# Fitting an antibody to carbon monoxide dehydrogenase subunit G

The site on this Bacteroidota protein poses a problem of mixed chemistry. Acidic and basic side chains crowd together on helices, a strand and nearby loops, with a few nonpolar groups among them. An antibody Fv must pair charges and replace the hydrogen bonds of any water it displaces. Every structure and binding outcome here is a prediction, with no experiment behind it.

Target: MKIKGNYTLSTTPEIFWQMVMDPDVLEKVTPGIKELKALSPDNYEALSEVKVGPVRGNFKGNLSIKDKVEQEGCTLVIDQKSKMGNVIAEIVMTLAPEGEGQTKVEYTGEAKMSGTLASMGQRIMSGVVSTLSKQFFKSMEAEIAARKA

Starting Fv: VH: QVQLVQSGAEVKKPGASVKVSCKASGYTFTDYTMHWVRQAPGQGLEWMGTIRLSSGKTNYAQKFQGRVSMTRDTSTSTVYMELSSLRYEDTAVYYCARRLREPGGGYGPKPTYALGYWGQGTLVTVSS VL: QSVLTQPASVSGSPGQSITISCTGTSSNIGGIGIVSWYQQHPGKAPKLMIYENSKRPSGVSSRFSGSKSGNTASLTISGLQAEDEADYYCFSYVNSSYRVFGGGTKLTVL

Numbering runs sequentially along each chain, not by an antibody convention. Binder residues are marked heavy or light. Each variant is compared with the parent, the best design up to that point.

## Around target Asp22, Asp24 and Arg147

Heavy Arg99→Tyr + light Gly31→Gln + light Ile32→Asp + light Asn95→Tyr is expected to lower affinity sharply. No reliable pose emerges. In the parent, heavy Arg99 forms a salt bridge with target Glu27, and light Ile32 rests against target Ile15 and Gln18. Losing that charge or putting a carboxylate beside Ile15 could be costly, but the substitutions cannot be separated.

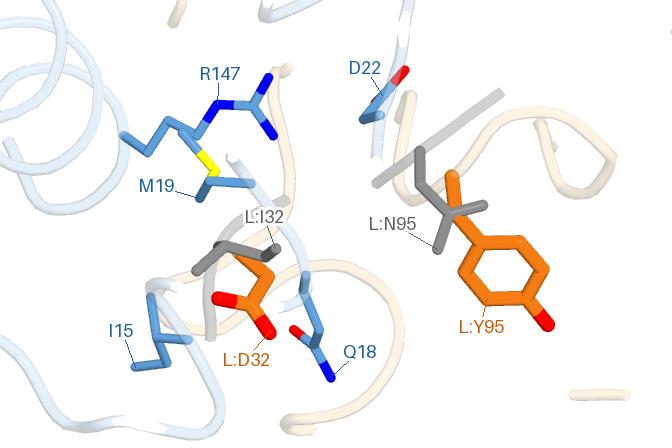
Light Ile32→Asp + Asn95→Tyr, overlaid on the parent's pose near target Ile15, Gln18 and Asp22, with old side chains gray, new ones orange and target residues blue. These views use one predicted model apiece and draw its polar contacts as dashes; some don't hold up in repeat predictions, and the text doesn't count them.

For light Tyr93→His, predicted binding is about steady. The CDR-L3 tyrosine hydrogen-bonds to target Asp22 and Asp24 and lies against Arg147, whereas histidine only packs on Asp24. Those hydrogen bonds appear dispensable, perhaps because they barely repay the cost of displacing water. The parent stays.

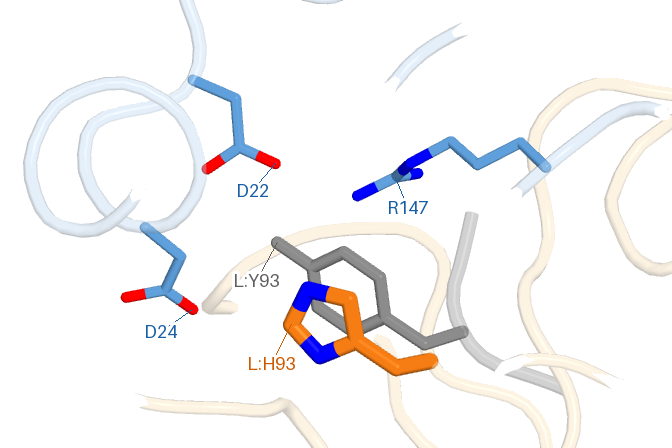
Light Tyr93→His with target Asp22, Asp24 and Arg147.

## The heavy-chain contacts

With heavy Ser54→Gly + Arg99→Lys + Tyr107→Phe + Tyr113→Phe, the modelled hold on the target loosens. The complex cannot be placed with confidence. Though conservative, these changes remove hydroxyls that bond to target Glu35 (heavy Ser54), Gln135 (heavy Tyr107), and Glu143 and Arg147 (heavy Tyr113). Their combined loss may matter, as may the lysine's shorter reach.

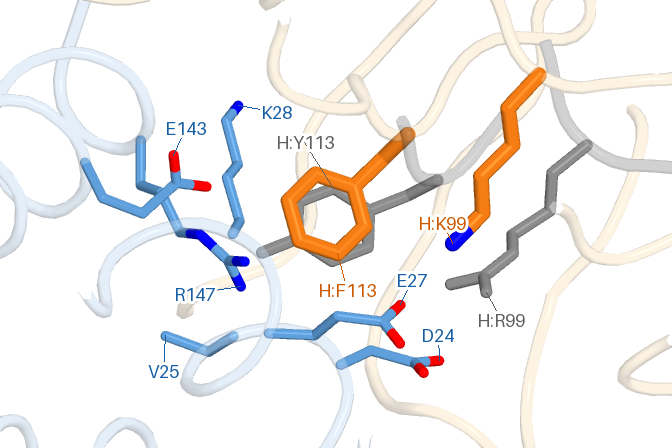
Heavy Tyr113→Phe + Arg99→Lys among target Asp24, Glu27, Lys28, Glu143 and Arg147.

Predicted affinity for the heavy Tyr113→Val variant goes down. Again the pose is uncertain. Besides its hydrogen bonds, this CDR-H3 tyrosine packs against target Asp24, Lys28, Glu143 and Arg147. Valine offers neither ring nor hydroxyl, which suggests that this charged patch needs a long side chain with a polar tip.

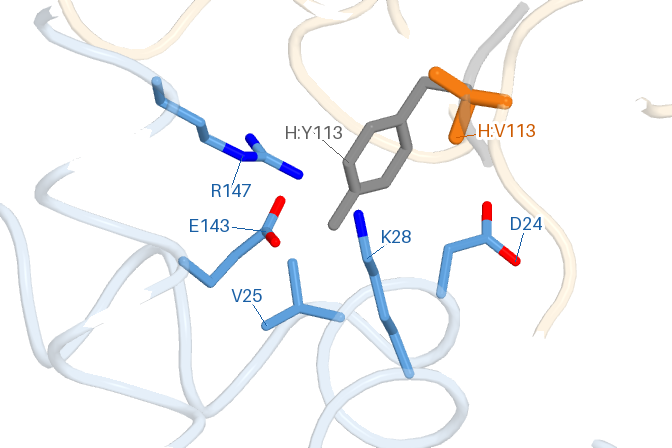
Heavy Tyr113→Val facing target Asp24, Lys28, Glu143 and Arg147.

## The target's C-terminal end and Asp24

The light Asn53→Lys variant is predicted to bind more avidly than the parent. In CDR-L2, asparagine bonds to the backbone of target Ala146, while lysine reaches the backbone of Ala145 and Lys148. A helix end exposes carbonyl oxygens, which plausibly welcome a flexible, positive donor. The gain comes despite heavy Tyr113 losing its hydrogen bond to target Arg147 and some heavy-chain packing on target Glu35 and Lys37 disappearing. This variant becomes the parent.

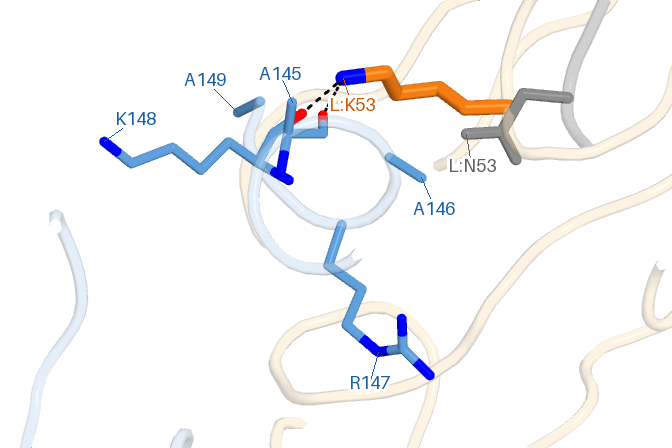
Light Asn53→Lys beside target Ala145, Ala146 and Lys148.

The light Arg99→Gln substitution reduces predicted affinity. In the parent, this CDR-L3 arginine forms a salt bridge with target Asp24; neutral glutamine makes no lasting contact. Heavy Arg99 switches from target Glu27 to Asp24, apparently without making up the loss. Light Arg99 is retained.

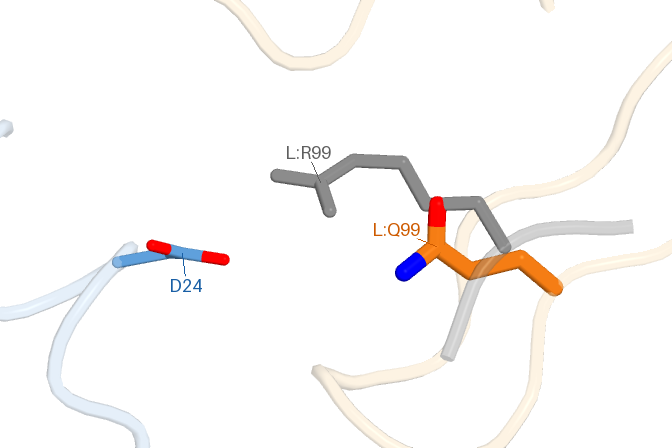
Light Arg99→Gln opposite target Asp24.

## Target Ile15, Gly32 and the Glu35 strand

Heavy Lys57→Arg + heavy Tyr107→Arg + light Gly31→Ile + light Ser96→Asp is expected to lower affinity substantially. Heavy Arg107 only grazes target Gln135, giving up tyrosine's hydrogen bond there and its packing on target Gly32. Light Asp96 sits near target Asp22, a likely repulsion, and heavy Arg57 draws away from target Ala38. Light Ile31 gains packing on target Ile15, but any benefit is hidden in the combination.

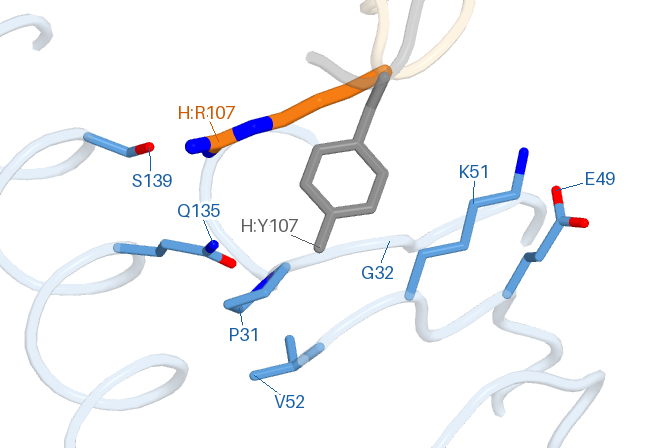
Heavy Tyr107→Arg near target Pro31, Gly32 and Gln135.

For light Gly31→Pro, predicted binding is much higher. The CDR-L1 glycine only brushes target Arg147, whereas proline packs against target Ile15, and light Ser96 now rests on target Asp24. Proline probably helps by covering a nonpolar patch, and it may also stiffen a glycine-rich loop. It is carried forward.

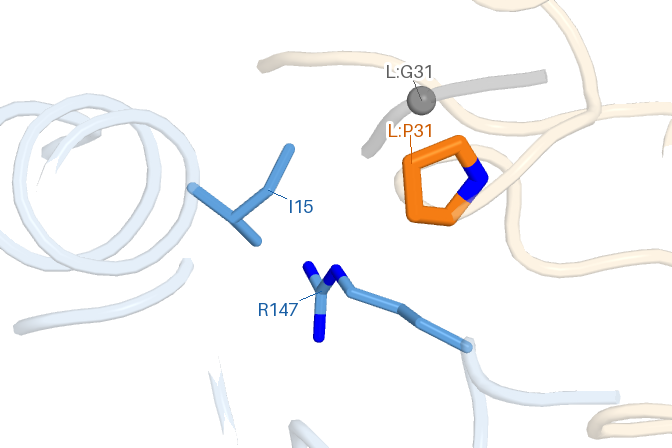
Light Gly31→Pro with target Ile15 and Arg147.

With heavy Ser55→Gln + Gly104→Thr + Pro111→Trp + Ala114→Gly, the modelled hold tightens. In CDR-H2, heavy Gln55 keeps serine's packing on target Lys37 and adds a hydrogen bond to Glu35. In CDR-H3, heavy Pro111 scarcely meets target Lys28; tryptophan lies against Asp24 and Lys28 and bonds to the latter through its backbone. Heavy positions 104 and 114 make no consistent contact before or after, and heavy Arg99 loses its salt bridge to target Glu27. The new contacts plausibly explain the gain, though no substitution is tested alone. All four enter the parent.

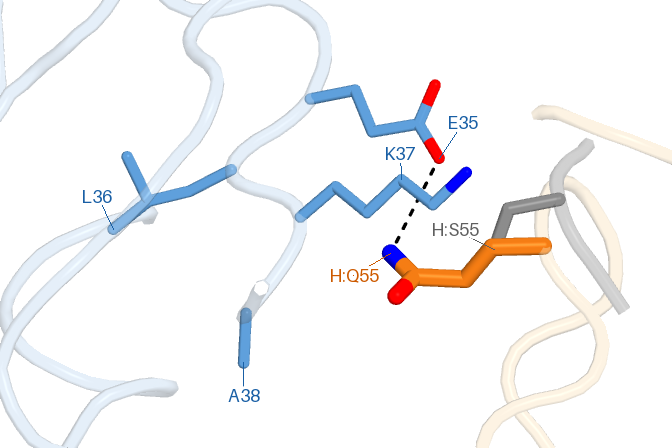
Heavy Ser55→Gln alongside target Glu35 and Lys37.

## The light loops at target Ala146 and Arg147

Predicted affinity for heavy Arg52→Ile + heavy Lys57→Asp + light Ile34→Arg + light Lys53→Arg goes down steeply. No dependable pose is found. Isoleucine cannot maintain heavy Arg52's salt bridges to target Asp24 and Glu27, and light Arg34 would bring positive charge against target Arg147. Either could hurt, so little is learned about arginine at light 53.

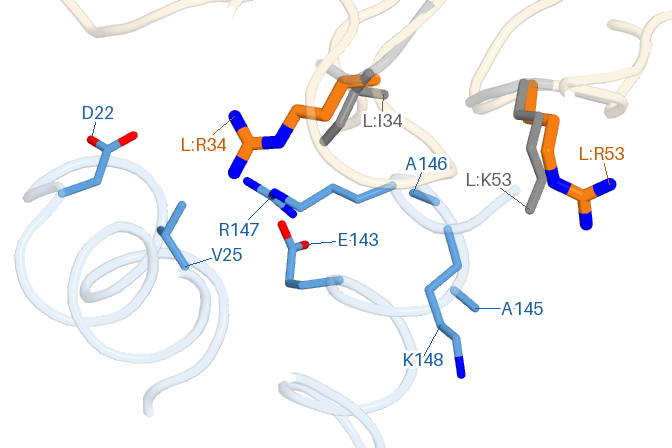
Light Ile34→Arg + Lys53→Arg, overlaid on the parent's pose near target Ala145, Ala146, Arg147 and Lys148.

The light Ile34→Phe variant is predicted to bind far less avidly than the parent. The CDR-L1 isoleucine packs on target Ala146 and Arg147, while the variant has no convincing pose. Both side chains are nonpolar, so the likely problem is shape: the space seems too tight for a ring.

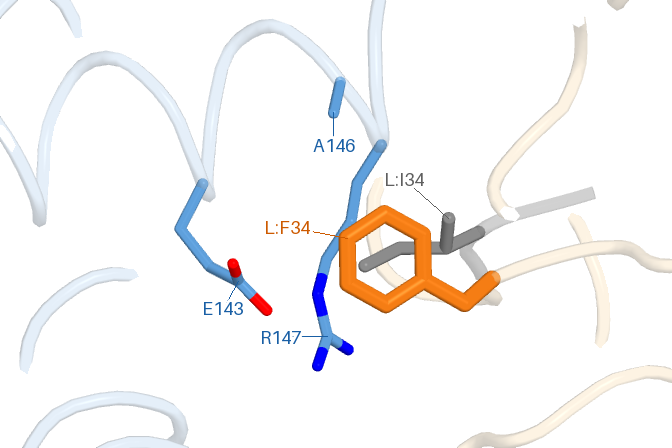
Light Ile34→Phe by target Glu143, Ala146 and Arg147.

The combination heavy Tyr107→Leu + light Gly30→Phe + light Gly33→Phe + light Lys53→Glu greatly reduces predicted affinity. Its pose is unresolved. Leucine replaces a ring that now spans target Pro31, Gly32, Val50 and Gln135. The phenylalanines could crowd target Arg147, and glutamate cannot donate the backbone hydrogen bonds made by light Lys53. The cost cannot be assigned to any one of them.

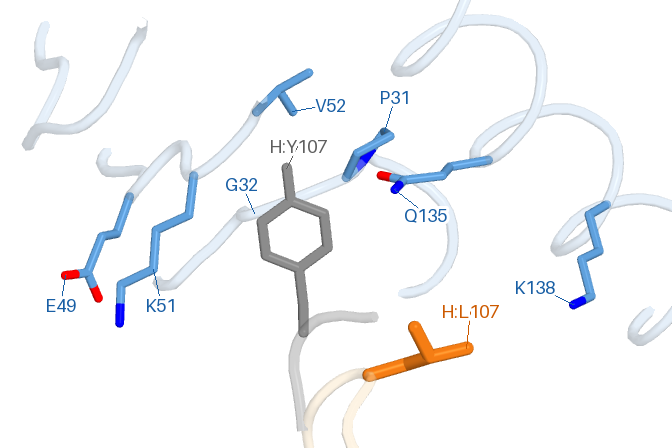
Heavy Tyr107→Leu, overlaid on the parent's pose near target Pro31, Gly32 and Gln135.

## Across both chains

Heavy Gln55→Asp + heavy Lys57→Tyr + heavy Tyr107→Phe + light Pro31→Gly is expected to lower affinity markedly. Heavy Asp55 loses the hydrogen bond to target Glu35, heavy Phe107 has no stable contact, and light Gly31 leaves target Ile15. Heavy Arg52 also loses both salt bridges. Heavy Tyr57 packs on target Ala38, evidently too little to compensate. Undoing the proline probably contributes, given its earlier effect alone.

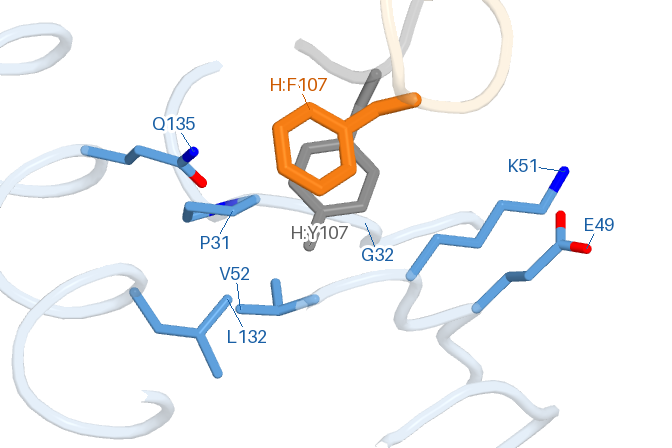
Heavy Tyr107→Phe near target Pro31, Gly32, Leu132 and Gln135.

For light Gly33→Asp, predicted binding is much lower. The CDR-L1 glycine just skims target Ala146 and Arg147, and the variant yields no trustworthy pose. Although aspartate might seem a natural partner for arginine, there may be no room for a side chain, or the loop may need glycine's backbone freedom. The contacts do not settle which.

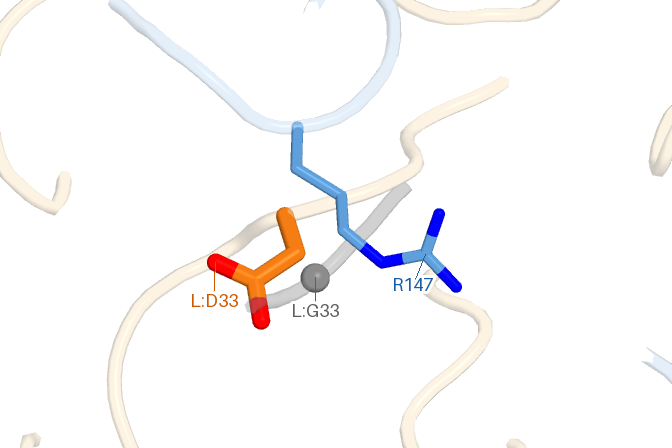
Light Gly33→Asp, overlaid on the parent's pose beside target Arg147.

## What this target wants

The best design carries light Gly31→Pro + Asn53→Lys and heavy Ser55→Gln + Gly104→Thr + Pro111→Trp + Ala114→Gly. It has a confidently modelled interface and is predicted to bind far better than the starting Fv.

Final Fv: VH: QVQLVQSGAEVKKPGASVKVSCKASGYTFTDYTMHWVRQAPGQGLEWMGTIRLSQGKTNYAQKFQGRVSMTRDTSTSTVYMELSSLRYEDTAVYYCARRLREPTGGYGPKWTYGLGYWGQGTLVTVSS VL: QSVLTQPASVSGSPGQSITISCTGTSSNIGPIGIVSWYQQHPGKAPKLMIYEKSKRPSGVSSRFSGSKSGNTASLTISGLQAEDEADYYCFSYVNSSYRVFGGGTKLTVL

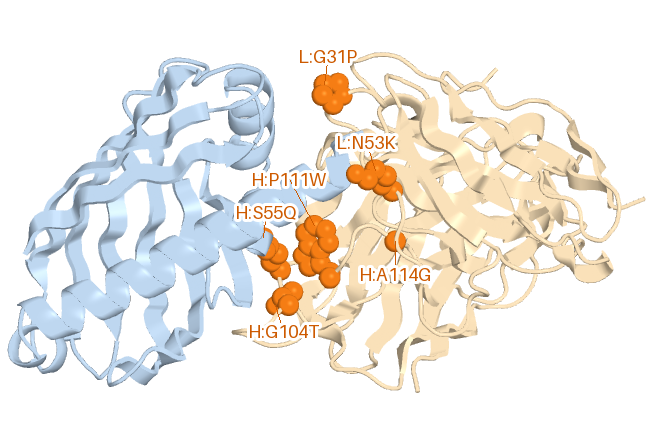
The final complex, with the target pale blue, the binder pale orange and side chains that differ from the start shown as orange spheres.

The predictions favor a light chain with proline at 31 against target Ile15, lysine at 53 reaching the C-terminal backbone, and arginine at 99 paired with target Asp24. Light Ile34 and Gly33 are best kept beside target Ala146 and Arg147, while light 93 tolerates histidine. On the heavy chain, they favor tyrosine at 113 against target Lys28 and Glu143.

Support that comes only from combined substitutions points to heavy Arg52 at target Asp24 and Glu27, heavy Gln55 at Glu35, heavy Tyr107 over Pro31 and Gly32, heavy Trp111 on Lys28, and light Ile32 on Ile15.

The predictions argue against a ring at light 34, aspartate at light 33, shrinking heavy 113 and neutralizing light 99. Less certainly, they discourage placing acidic side chains near target Asp22 and Glu35.